The target is a DUF2521 domain-containing protein from Bacillales, and the sequence here may cover just one domain of it. The site is a helical surface with a mix of charged and hydrophobic side chains, and the binder is an antibody Fv.

Target sequence: MGIVMDFREKQRHKQLDSERRALQDLSFTKIEESVHSYFDQYLALVPAAGATGKEMCAEYALESFLLGSSMGRFGFYGEEMGKAFERSKIEFYALLDDFFDFWLFWGSDQESLSELQDVCRKYLYSWWTEGFNASLKRWRLKLH

Starting Fv: VH: QVQLQESGPGLVKPSQTLSLTCSFSGFSFSVKVQSFGWIRQPSGKGLEWLAYIYSFGNELYNPSLKSRLTISKDTSKNQVSLKITSVTAADTAVYFCARRRIGKLDYWGQGTLVTVSS VL: DIQMTQSTSSLSASVGDRVTITCRASQRIKNYLAWYQQKPGKAVKLLIYYASSLQSGVPSRFSGSGSGTDYTLTISSLQQEDFATYFCQQYSRPSYTFGQGTKLEIK

Modelled complex:
């Protein structure tokens, strides 16, 4: 019993430390630019979501960045980015489904649902890639 | 384990402004890119959400308290703050700060008691 | 505002029991519901989010279920450390309201 609780606390500490290191590489300005680039037209169509919609897009960017960051060590050990992505595929598509449900909740009048879902996927994948590359760099510099 | 810590005055007189600060020990939390909130609990009662501050700095307030609340962040100190103006005995509570992650509050401070003496 | 009702304010149980705590929303909340554990003098702990997703570091004896307006938290085999107050919270819309809490006590 106590050993199991100790290992769970150690796992939480490892996760917090990994998040701390990943956050050092994150650019608030770059996130804001990305949100505008991918979603300005959709945010304009959902005024009730306004500033909340922009904040939600940033939150999902952060989550996808952290997911990609968690895969960077596999790239350091020689895996291609595509193979490393497959390790996180289930988690990535769960995140995408959750992010898309947000848009369905706020934008029930949208007629281009498949187009919006693909925009969401590309946006999240771009941040997954940023996290992966940032983490891979840290591993190569032995800063992990 | 707990890396959020509330700091407050303990005792505040009626009609004054209550000021609270949330500080982060360790380095897993960044007010620059993450969102945070304040929640309070009067003695023997339930939890009440007060405010969020988002990663871009947008603020959202509990509508019933909006006119008296101000949430802010200081990225240089990595701190979040809350002010409540014109306090009364009804504002006596334990005040918590917490990290918000896609709507959920996944890390909380231990809380700080503020008593408004009437 | 969406009101969250926990119909049971206090519940007595023994170590090893299966315990179920319920929460009802006044409107549909699309599973944007979280469960929290509170013990005196300790930080509040997130247990379940999105109605049924287990937060990292939470023991698997905790589970969540429900949809629409009716949600439940289940503890499959109660442990000594599980005696606490449990709150649900909707995070679908402001004011992000909490249930009033269910205190789980030793029988």
């Amino acid at each position: 019993m106590g050993i199991v609780m100790d290992f769970r606390e150690k796992q939480r500490h490892k996760q917090l430390d990994s998040e701390r290191r990943a956050l050092q590489d994150l650019s608030f300005t770059k996130i804001e630019e990305s949100v505008h680039s991918y979603f300005d037209q959709y945010l304009a169509l959902v005024p009730a979501a306004g500033a909340t919609g922009k904040e939600m897009c940033a939150e999902y960017a952060l989550e996808s960045f952290l997911l990609g960051s968690s895969m960077g060590r596999f790239g350091f050990y020689g895996e291609e980015m595509g193979k490393a992505f497959e390790r996180s595929k289930i988690e990535f598509y769960a995140l995408l489904d959750d992010f898309f449900d947000f848009w369905l909740f706020w934008g029930s009048d949208q007629e281009s649902l498949s187009e919006l879902q693909d925009v969401c996927r590309k946006y999240l994948y771009s941040w997954w890639t940023e996290g992966f590359n940032a983490s891979l760099k840290r591993w190569r510099l032995k800063l992990h | 384990q707990v890396q959020l810590q509330e700091s407050g005055p303990g005792l505040v007189k009626p009609s004054q402004t209550l000021s609270l600060t949330c500080s982060f020990s360790g380095f897993s939390f960044s007010v620059k890119v993450q969102s945070f909130g304040w929640i309070r609990q009067p003695s023997g009662k339930g939890l009440e959400w007060l405010a969020y501050i988002y990663s871009f700095g947008n603020e959202l307030y509990n509508p019933s308290l909006k006119s008296r609340l101000t949430i802010s962040k200081d990225t240089s100190k990595n701190q979040v703050s809350l002010k409540i103006t014109s306090v009364t005995a009804a504002d006596t509570a334990v005040y918590f700060c917490a990290r918000r992650r896609i709507g959920k509050l996944d890390y909380w401070g231990q809380g700080t008691l503020v008593t408004v003496s009437s | 505002d969406i009101q969250m009702t926990q119909s049971t304010s206090s519940l007595s149980a023994s170590v090893g029991d299966r315990v179920t705590i319920t929460c009802r929303a006044s409107q549909r909340i699309k599973n944007y519901l979280a469960w929290y554990q509170q013990k005196p003098g300790k930080a509040v702990k997130l247990l379940i989010y999105y109605a049924s997703s287990l937060q990292s570091g939470v023991p698997s004896r905790f589970s969540g279920s429900g949809s629409g307006t009716d949600y439940t938290l289940t503890i499959s085999s109660l442990q000594q450390e599980d005696f606490a107050t449990y709150f649900c919270q909707q995070y679908s819309r402001p004011s992000y309201t909490f249930g009033q809490g269910t205190k789980l006590e030793i029988k």

All structures and outcomes here come from computation, and none was measured at the bench. Binder residues carry H: or L: for the heavy or light chain, and target residues have no prefix. Numbering runs sequentially along each chain and follows no antibody scheme. Each mutant is compared with the parent sequence, meaning the best design up to that point.

H:S55D changes a CDR-H2 serine that hydrogen-bonds to Glu55 through both its side chain and its backbone. Predicted binding is greatly reduced, and the mutant cannot be placed reliably on the target. A likely cause is that aspartate swaps a hydrogen-bond donor for a negative charge right beside the Glu55 carboxylate.

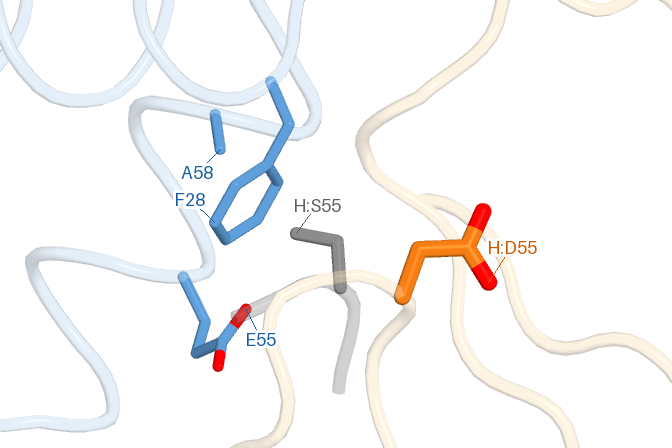
H:S55D is overlaid on the parent's pose near Phe28, Glu55 and Ala58, with the old side chain gray, the new one orange and target residues blue. Throughout, dashed lines are the polar contacts of just the one model drawn; the text follows the consensus of the predictions, so the two can differ.

Next door, H:Y54K replaces a tyrosine that rests against Glu55. This mutant comes out behind in the prediction. It has no dependable pose to explain why, but putting a positive charge near a glutamate is evidently not enough. Lysine is flexible and costly to strip of water, which may outweigh the attraction.

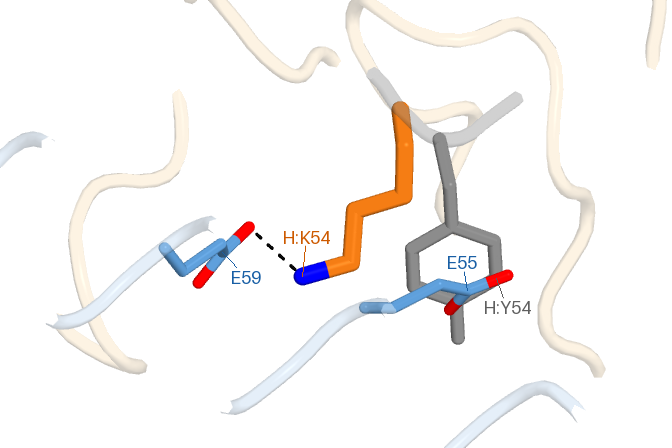
H:Y54K is shown with the target's Glu55 and Glu59.

H:F56D alters the CDR-H2 phenylalanine that lies against Phe28, Glu32, Lys54, Glu55 and Ala58 and makes a backbone hydrogen bond to Glu55. The result is expected to be a much weaker binder, so the starting Fv remains the parent. The new pose is uncertain, but aspartate presumably takes away nonpolar packing while bringing a negative charge close to the glutamates.

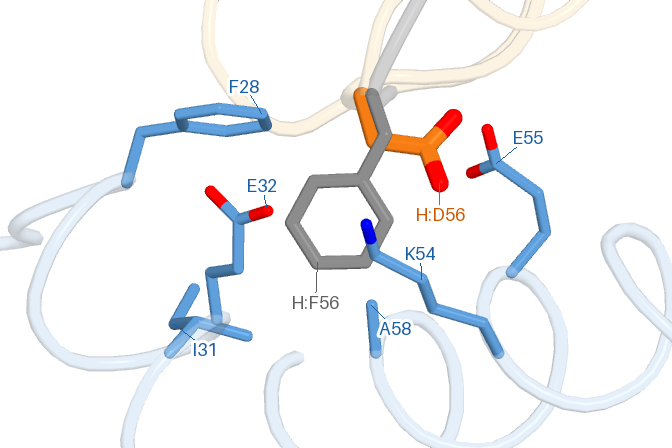
H:F56D is superimposed on the parent's pose among Phe28, Ile31, Glu32, Lys54, Glu55 and Ala58.

In CDR-H1, H:S28Y enlarges a serine that touches Leu16 and hydrogen-bonds to its backbone. Predicted binding is improved, and this mutant becomes the parent sequence. The tyrosine lies across Leu16, Asp17 and Arg20, and neighboring H:Phe29 now reaches Leu16 too. Broader coverage of this helix probably more than pays for the loss of the serine's hydrogen bond and of another between L:Ser56 and Gln15.

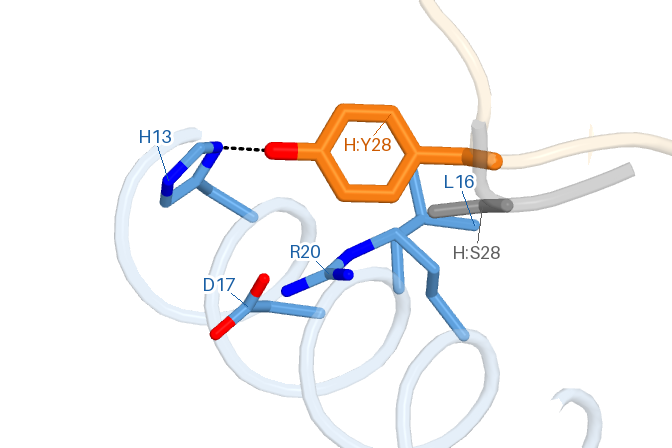
H:S28Y appears alongside His13, Leu16, Asp17 and Arg20.

H:R100F puts an aromatic ring in place of a CDR-H3 arginine that forms a salt bridge with Glu59. Predicted binding is essentially unchanged, and the arginine stays. Phenylalanine only grazes Glu59, but hydrogen bonds appear from the H:Ile102 backbone to Glu59 and from L:Tyr32 to Asp101, while H:Asn58 loses its bond to Glu55. Either the salt bridge contributes little or these shifts offset its loss.

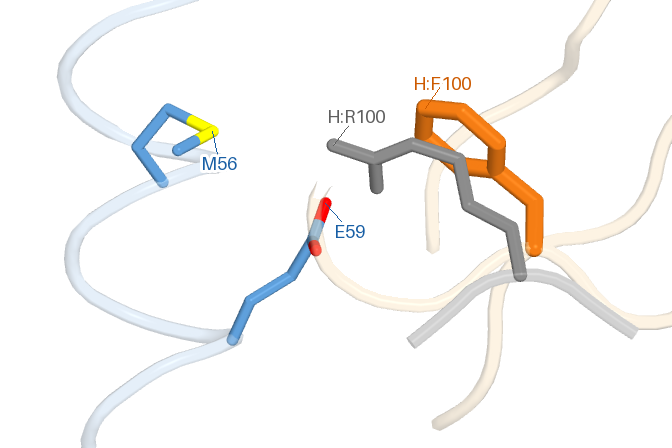
H:R100F is drawn with Met56 and Glu59 of the target.

H:Y28R exchanges the tyrosine covering Leu16, Asp17 and Arg20 for arginine. The mutant falls far behind in the prediction and yields no trustworthy pose. Arginine could in principle pair with Asp17, but it would also sit near Arg20. Repulsion there, together with the loss of the ring's packing, is a plausible explanation.

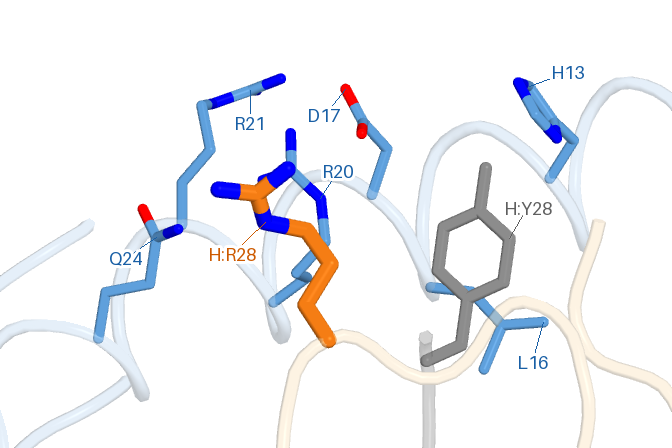
H:Y28R is laid onto the parent's pose beside His13, Leu16, Asp17, Arg20, Arg21 and Gln24.

At the end of CDR-H3, H:Y107R replaces a tyrosine that leans on Arg12 and Leu16. Predicted binding is reduced, and the parent is kept. The new arginine sits close to the like charge of Arg12. Although H:Lys32 gains contact with Phe28, H:Tyr28 comes off Leu16 and Asp17, and H:Phe29 comes off Leu16. The repulsion seems to loosen the hold on that stretch of helix.

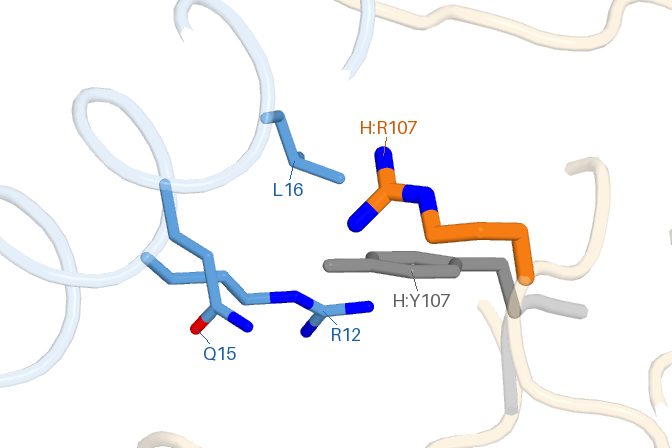
H:Y107R is shown next to Arg12, Gln15 and Leu16.

On the light chain, L:Y32H changes a CDR-L1 tyrosine that only skims Asp98, Asp101 and Phe102. This mutant comes out ahead in the prediction and is carried forward with H:S28Y. Histidine hydrogen-bonds to both the side chain and the backbone of Asp98 and settles against Asp101 and Phe102. The smaller ring probably places its donor groups better in this acidic spot.

The rest of the interface shifts as well. H:Val33 picks up Leu23, H:Phe56 picks up Ile31 and L:Ile2 reaches Phe105, while H:Tyr28 leaves Arg20 and the backbones of H:Ser55 and H:Phe56 let go of Glu55.

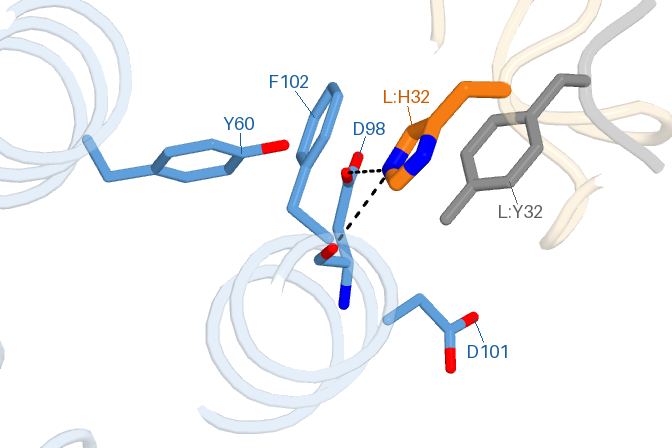
L:Y32H is pictured with Tyr60, Asp98, Asp101 and Phe102.

L:R93F swaps out a CDR-L3 arginine that lies against Phe105 and Trp106. The prediction puts it about level with the parent sequence, so it is not adopted. Phenylalanine keeps both aromatic partners and adds Thr52 and Met56, and the CDR-H2 backbone gains hydrogen bonds to Glu55. However, the contacts just acquired by H:Val33, H:Phe56 and L:Ile2 disappear, so the gains may simply cancel against the losses.

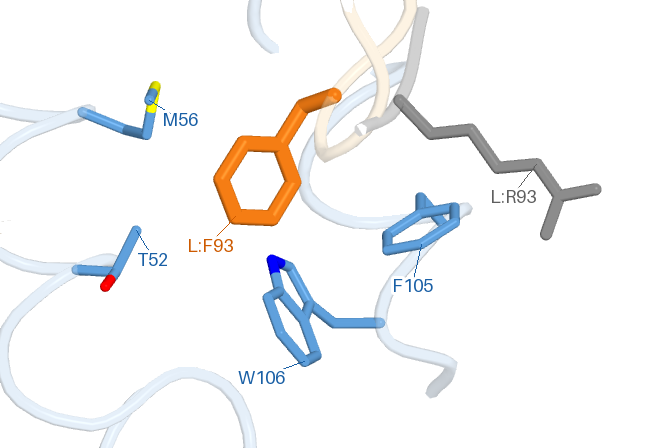
L:R93F is shown near Thr52, Met56, Phe105 and Trp106, with the parent laid onto the mutant's pose.

H:F56L trims the CDR-H2 phenylalanine, which in the current parent touches Phe28, Ile31 and Ala58. Predicted binding hardly moves, and phenylalanine is retained. Leucine contacts Phe28, Glu32, Glu55 and Ala58, and its backbone hydrogen-bonds to Glu55. Taken with the aspartate mutant, this suggests that the position needs a hydrophobic side chain but not necessarily an aromatic one.

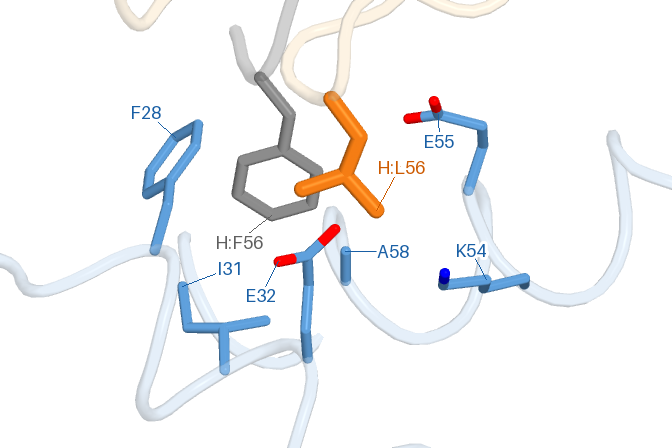
H:F56L is drawn among Phe28, Ile31, Glu32, Lys54, Glu55 and Ala58.

H:Y107R is now made in the parent carrying L:His32, where the tyrosine still rests on Arg12 and Leu16. Here it is expected to be a far weaker binder. Arginine again ends up near Arg12, and contacts are lost between H:Val2 and His13, H:Ser55 and Phe28, and L:Ile2 and Phe105. Seeing the same charge pairing in both backgrounds makes repulsion the likely cause.

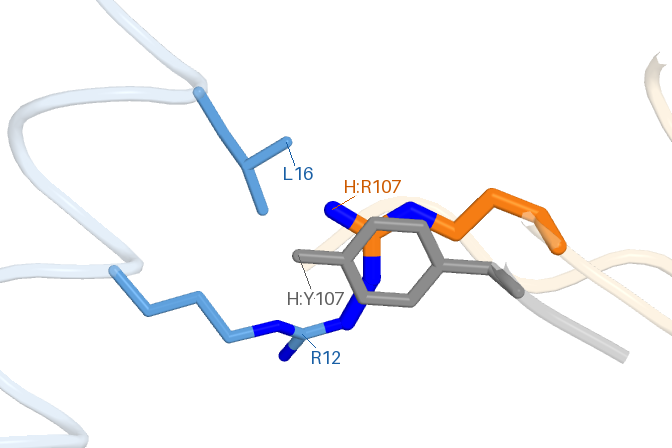
H:Y107R is shown with Arg12 and Leu16.

L:R28G removes a CDR-L1 side chain that makes only glancing contact with Phe105. Predicted binding is reduced, and the mutation is dropped. Glycine has no lasting contact with the target, L:Ile2 loses Phe105, and L:Lys30 loses both Leu104 and Phe105. The effect looks indirect: glycine may make the loop too flexible to hold those neighbors in place.

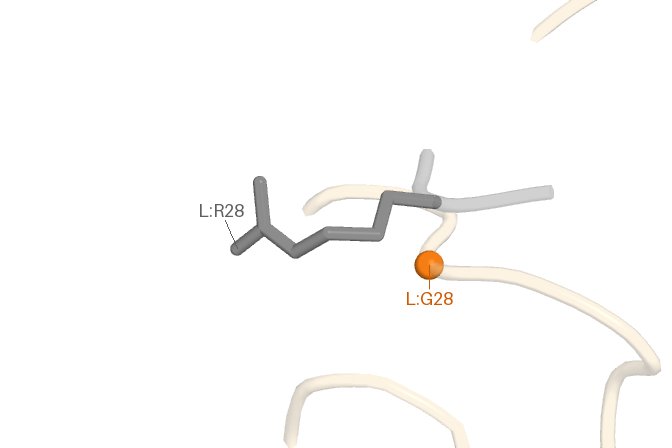
L:R28G is seen close up, with no target residue near enough to be drawn.

Back in CDR-H2, H:S55L replaces a serine that in this parent just rests against Phe28. The mutant is expected to be a stronger binder and becomes the new parent sequence. Leucine reaches Phe28, Ala58, Glu59 and Leu62, and the backbone hydrogen bonds from this residue and H:Phe56 to Glu55 return. H:Tyr28 also gains a hydrogen bond to His13, while H:Tyr54 leaves Glu59 and H:Phe56 leaves Ile31. Leucine probably fills a hydrophobic patch that serine is too small to cover and that aspartate, with glutamates on either side, suits poorly.

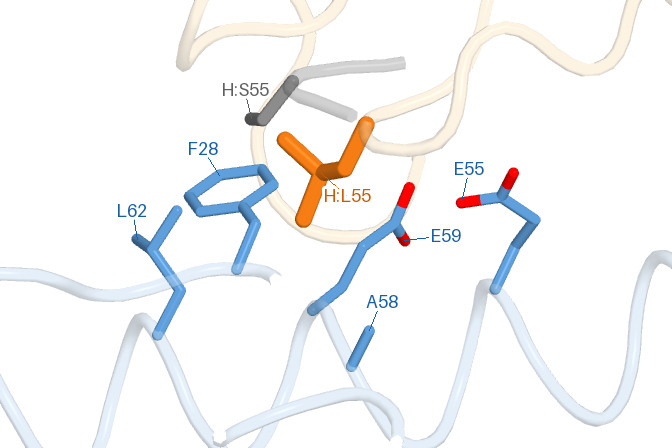
H:S55L appears with Phe28, Glu55, Ala58, Glu59 and Leu62.

Further along the same loop, H:L60T changes a leucine that scarcely reaches Thr52. Predicted binding stays about the same, and the parent keeps leucine. Threonine touches Thr52 just as lightly, which fits a position at the rim that contributes little with either residue.

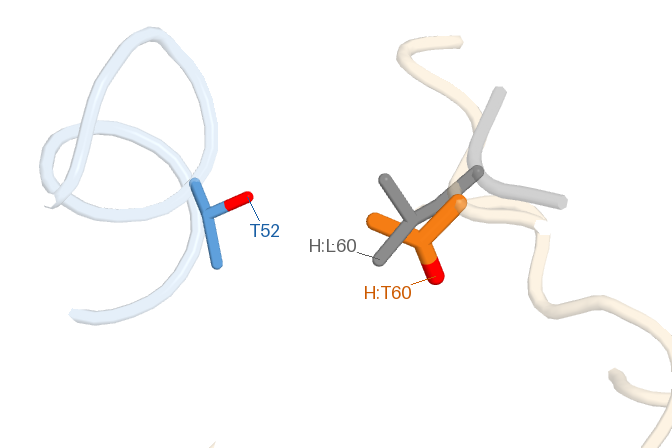
H:L60T is shown beside the target's Thr52.

H:R101Y replaces a CDR-H3 arginine that forms salt bridges with Glu19 and Glu63 and also lies along Glu63. It comes out behind in the prediction. Tyrosine touches Leu62 and Glu63 and hydrogen-bonds to the latter, while H:Tyr28 loses its hold on His13. A neutral hydroxyl is probably a poor substitute for a positive charge shared between the glutamates.

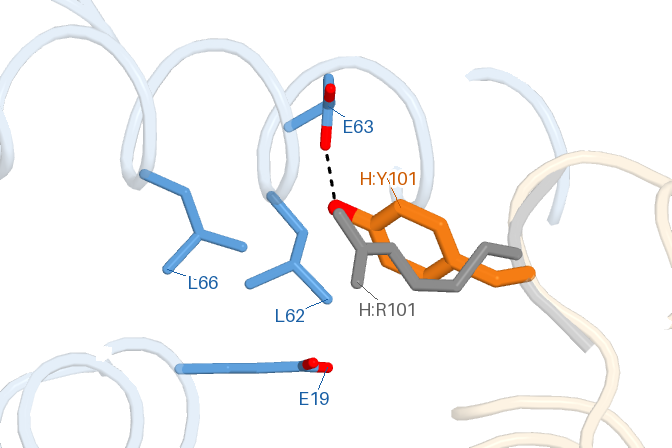
H:R101Y is pictured with Glu19, Leu62, Glu63 and Leu66.

H:Y54A cuts the CDR-H2 tyrosine resting on Glu55 down to a methyl group. Predicted binding is effectively unchanged, and the parent sequence stands. Alanine still touches Glu55, H:Phe56 regains Ile31, and L:Ser56 loses its hydrogen bond to Gln15. The ring appears dispensable, so the earlier penalty for lysine more likely reflects what lysine brings, although the two mutants have different parents.

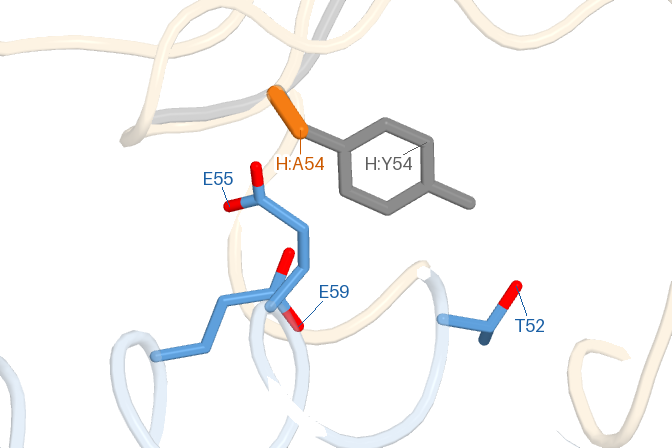
H:Y54A is drawn with Thr52, Glu55 and Glu59.

The best design of the series carries H:S28Y, H:S55L and L:Y32H. Its predicted binding is much improved over the starting Fv, and its interface is modeled with confidence.

Final Fv: VH: QVQLQESGPGLVKPSQTLSLTCSFSGFYFSVKVQSFGWIRQPSGKGLEWLAYIYLFGNELYNPSLKSRLTISKDTSKNQVSLKITSVTAADTAVYFCARRRIGKLDYWGQGTLVTVSS VL: DIQMTQSTSSLSASVGDRVTITCRASQRIKNHLAWYQQKPGKAVKLLIYYASSLQSGVPSRFSGSGSGTDYTLTISSLQQEDFATYFCQQYSRPSYTFGQGTKLEIK

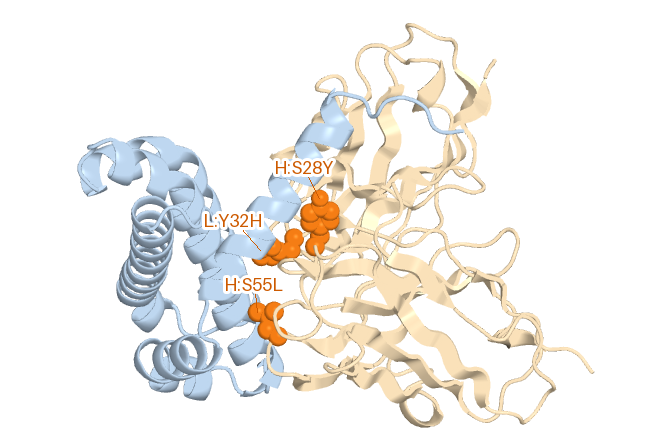
The whole final complex is shown with the target pale blue, the binder pale orange and the side chains that differ from the start as orange spheres.

For this target, the predictions favor hydrophobic side chains at H:55 and H:56, over the patch formed by Phe28, Ala58 and Leu62. Leucine suits H:55, and either phenylalanine or leucine serves at H:56, with the backbone of both hydrogen-bonding to Glu55. Around Leu16, they favor tyrosine at H:28 and H:107. Among the polar contacts, they prefer arginine at H:101, between Glu19 and Glu63, and a compact hydrogen-bond donor, histidine, at L:32 against Asp98.

There is more latitude at H:60, H:100 and L:93, at least for the substitutions tried, and H:54 tolerates alanine. The changes to avoid, as far as predicted binding goes, are aspartate at H:55 or H:56, arginine at H:28 or H:107 near the target's own arginines, lysine at H:54 and glycine at L:28. Although the site is rich in acidic residues, none of the added positive charges helps in the prediction, and the gains come with side chains that fit their local patch more closely.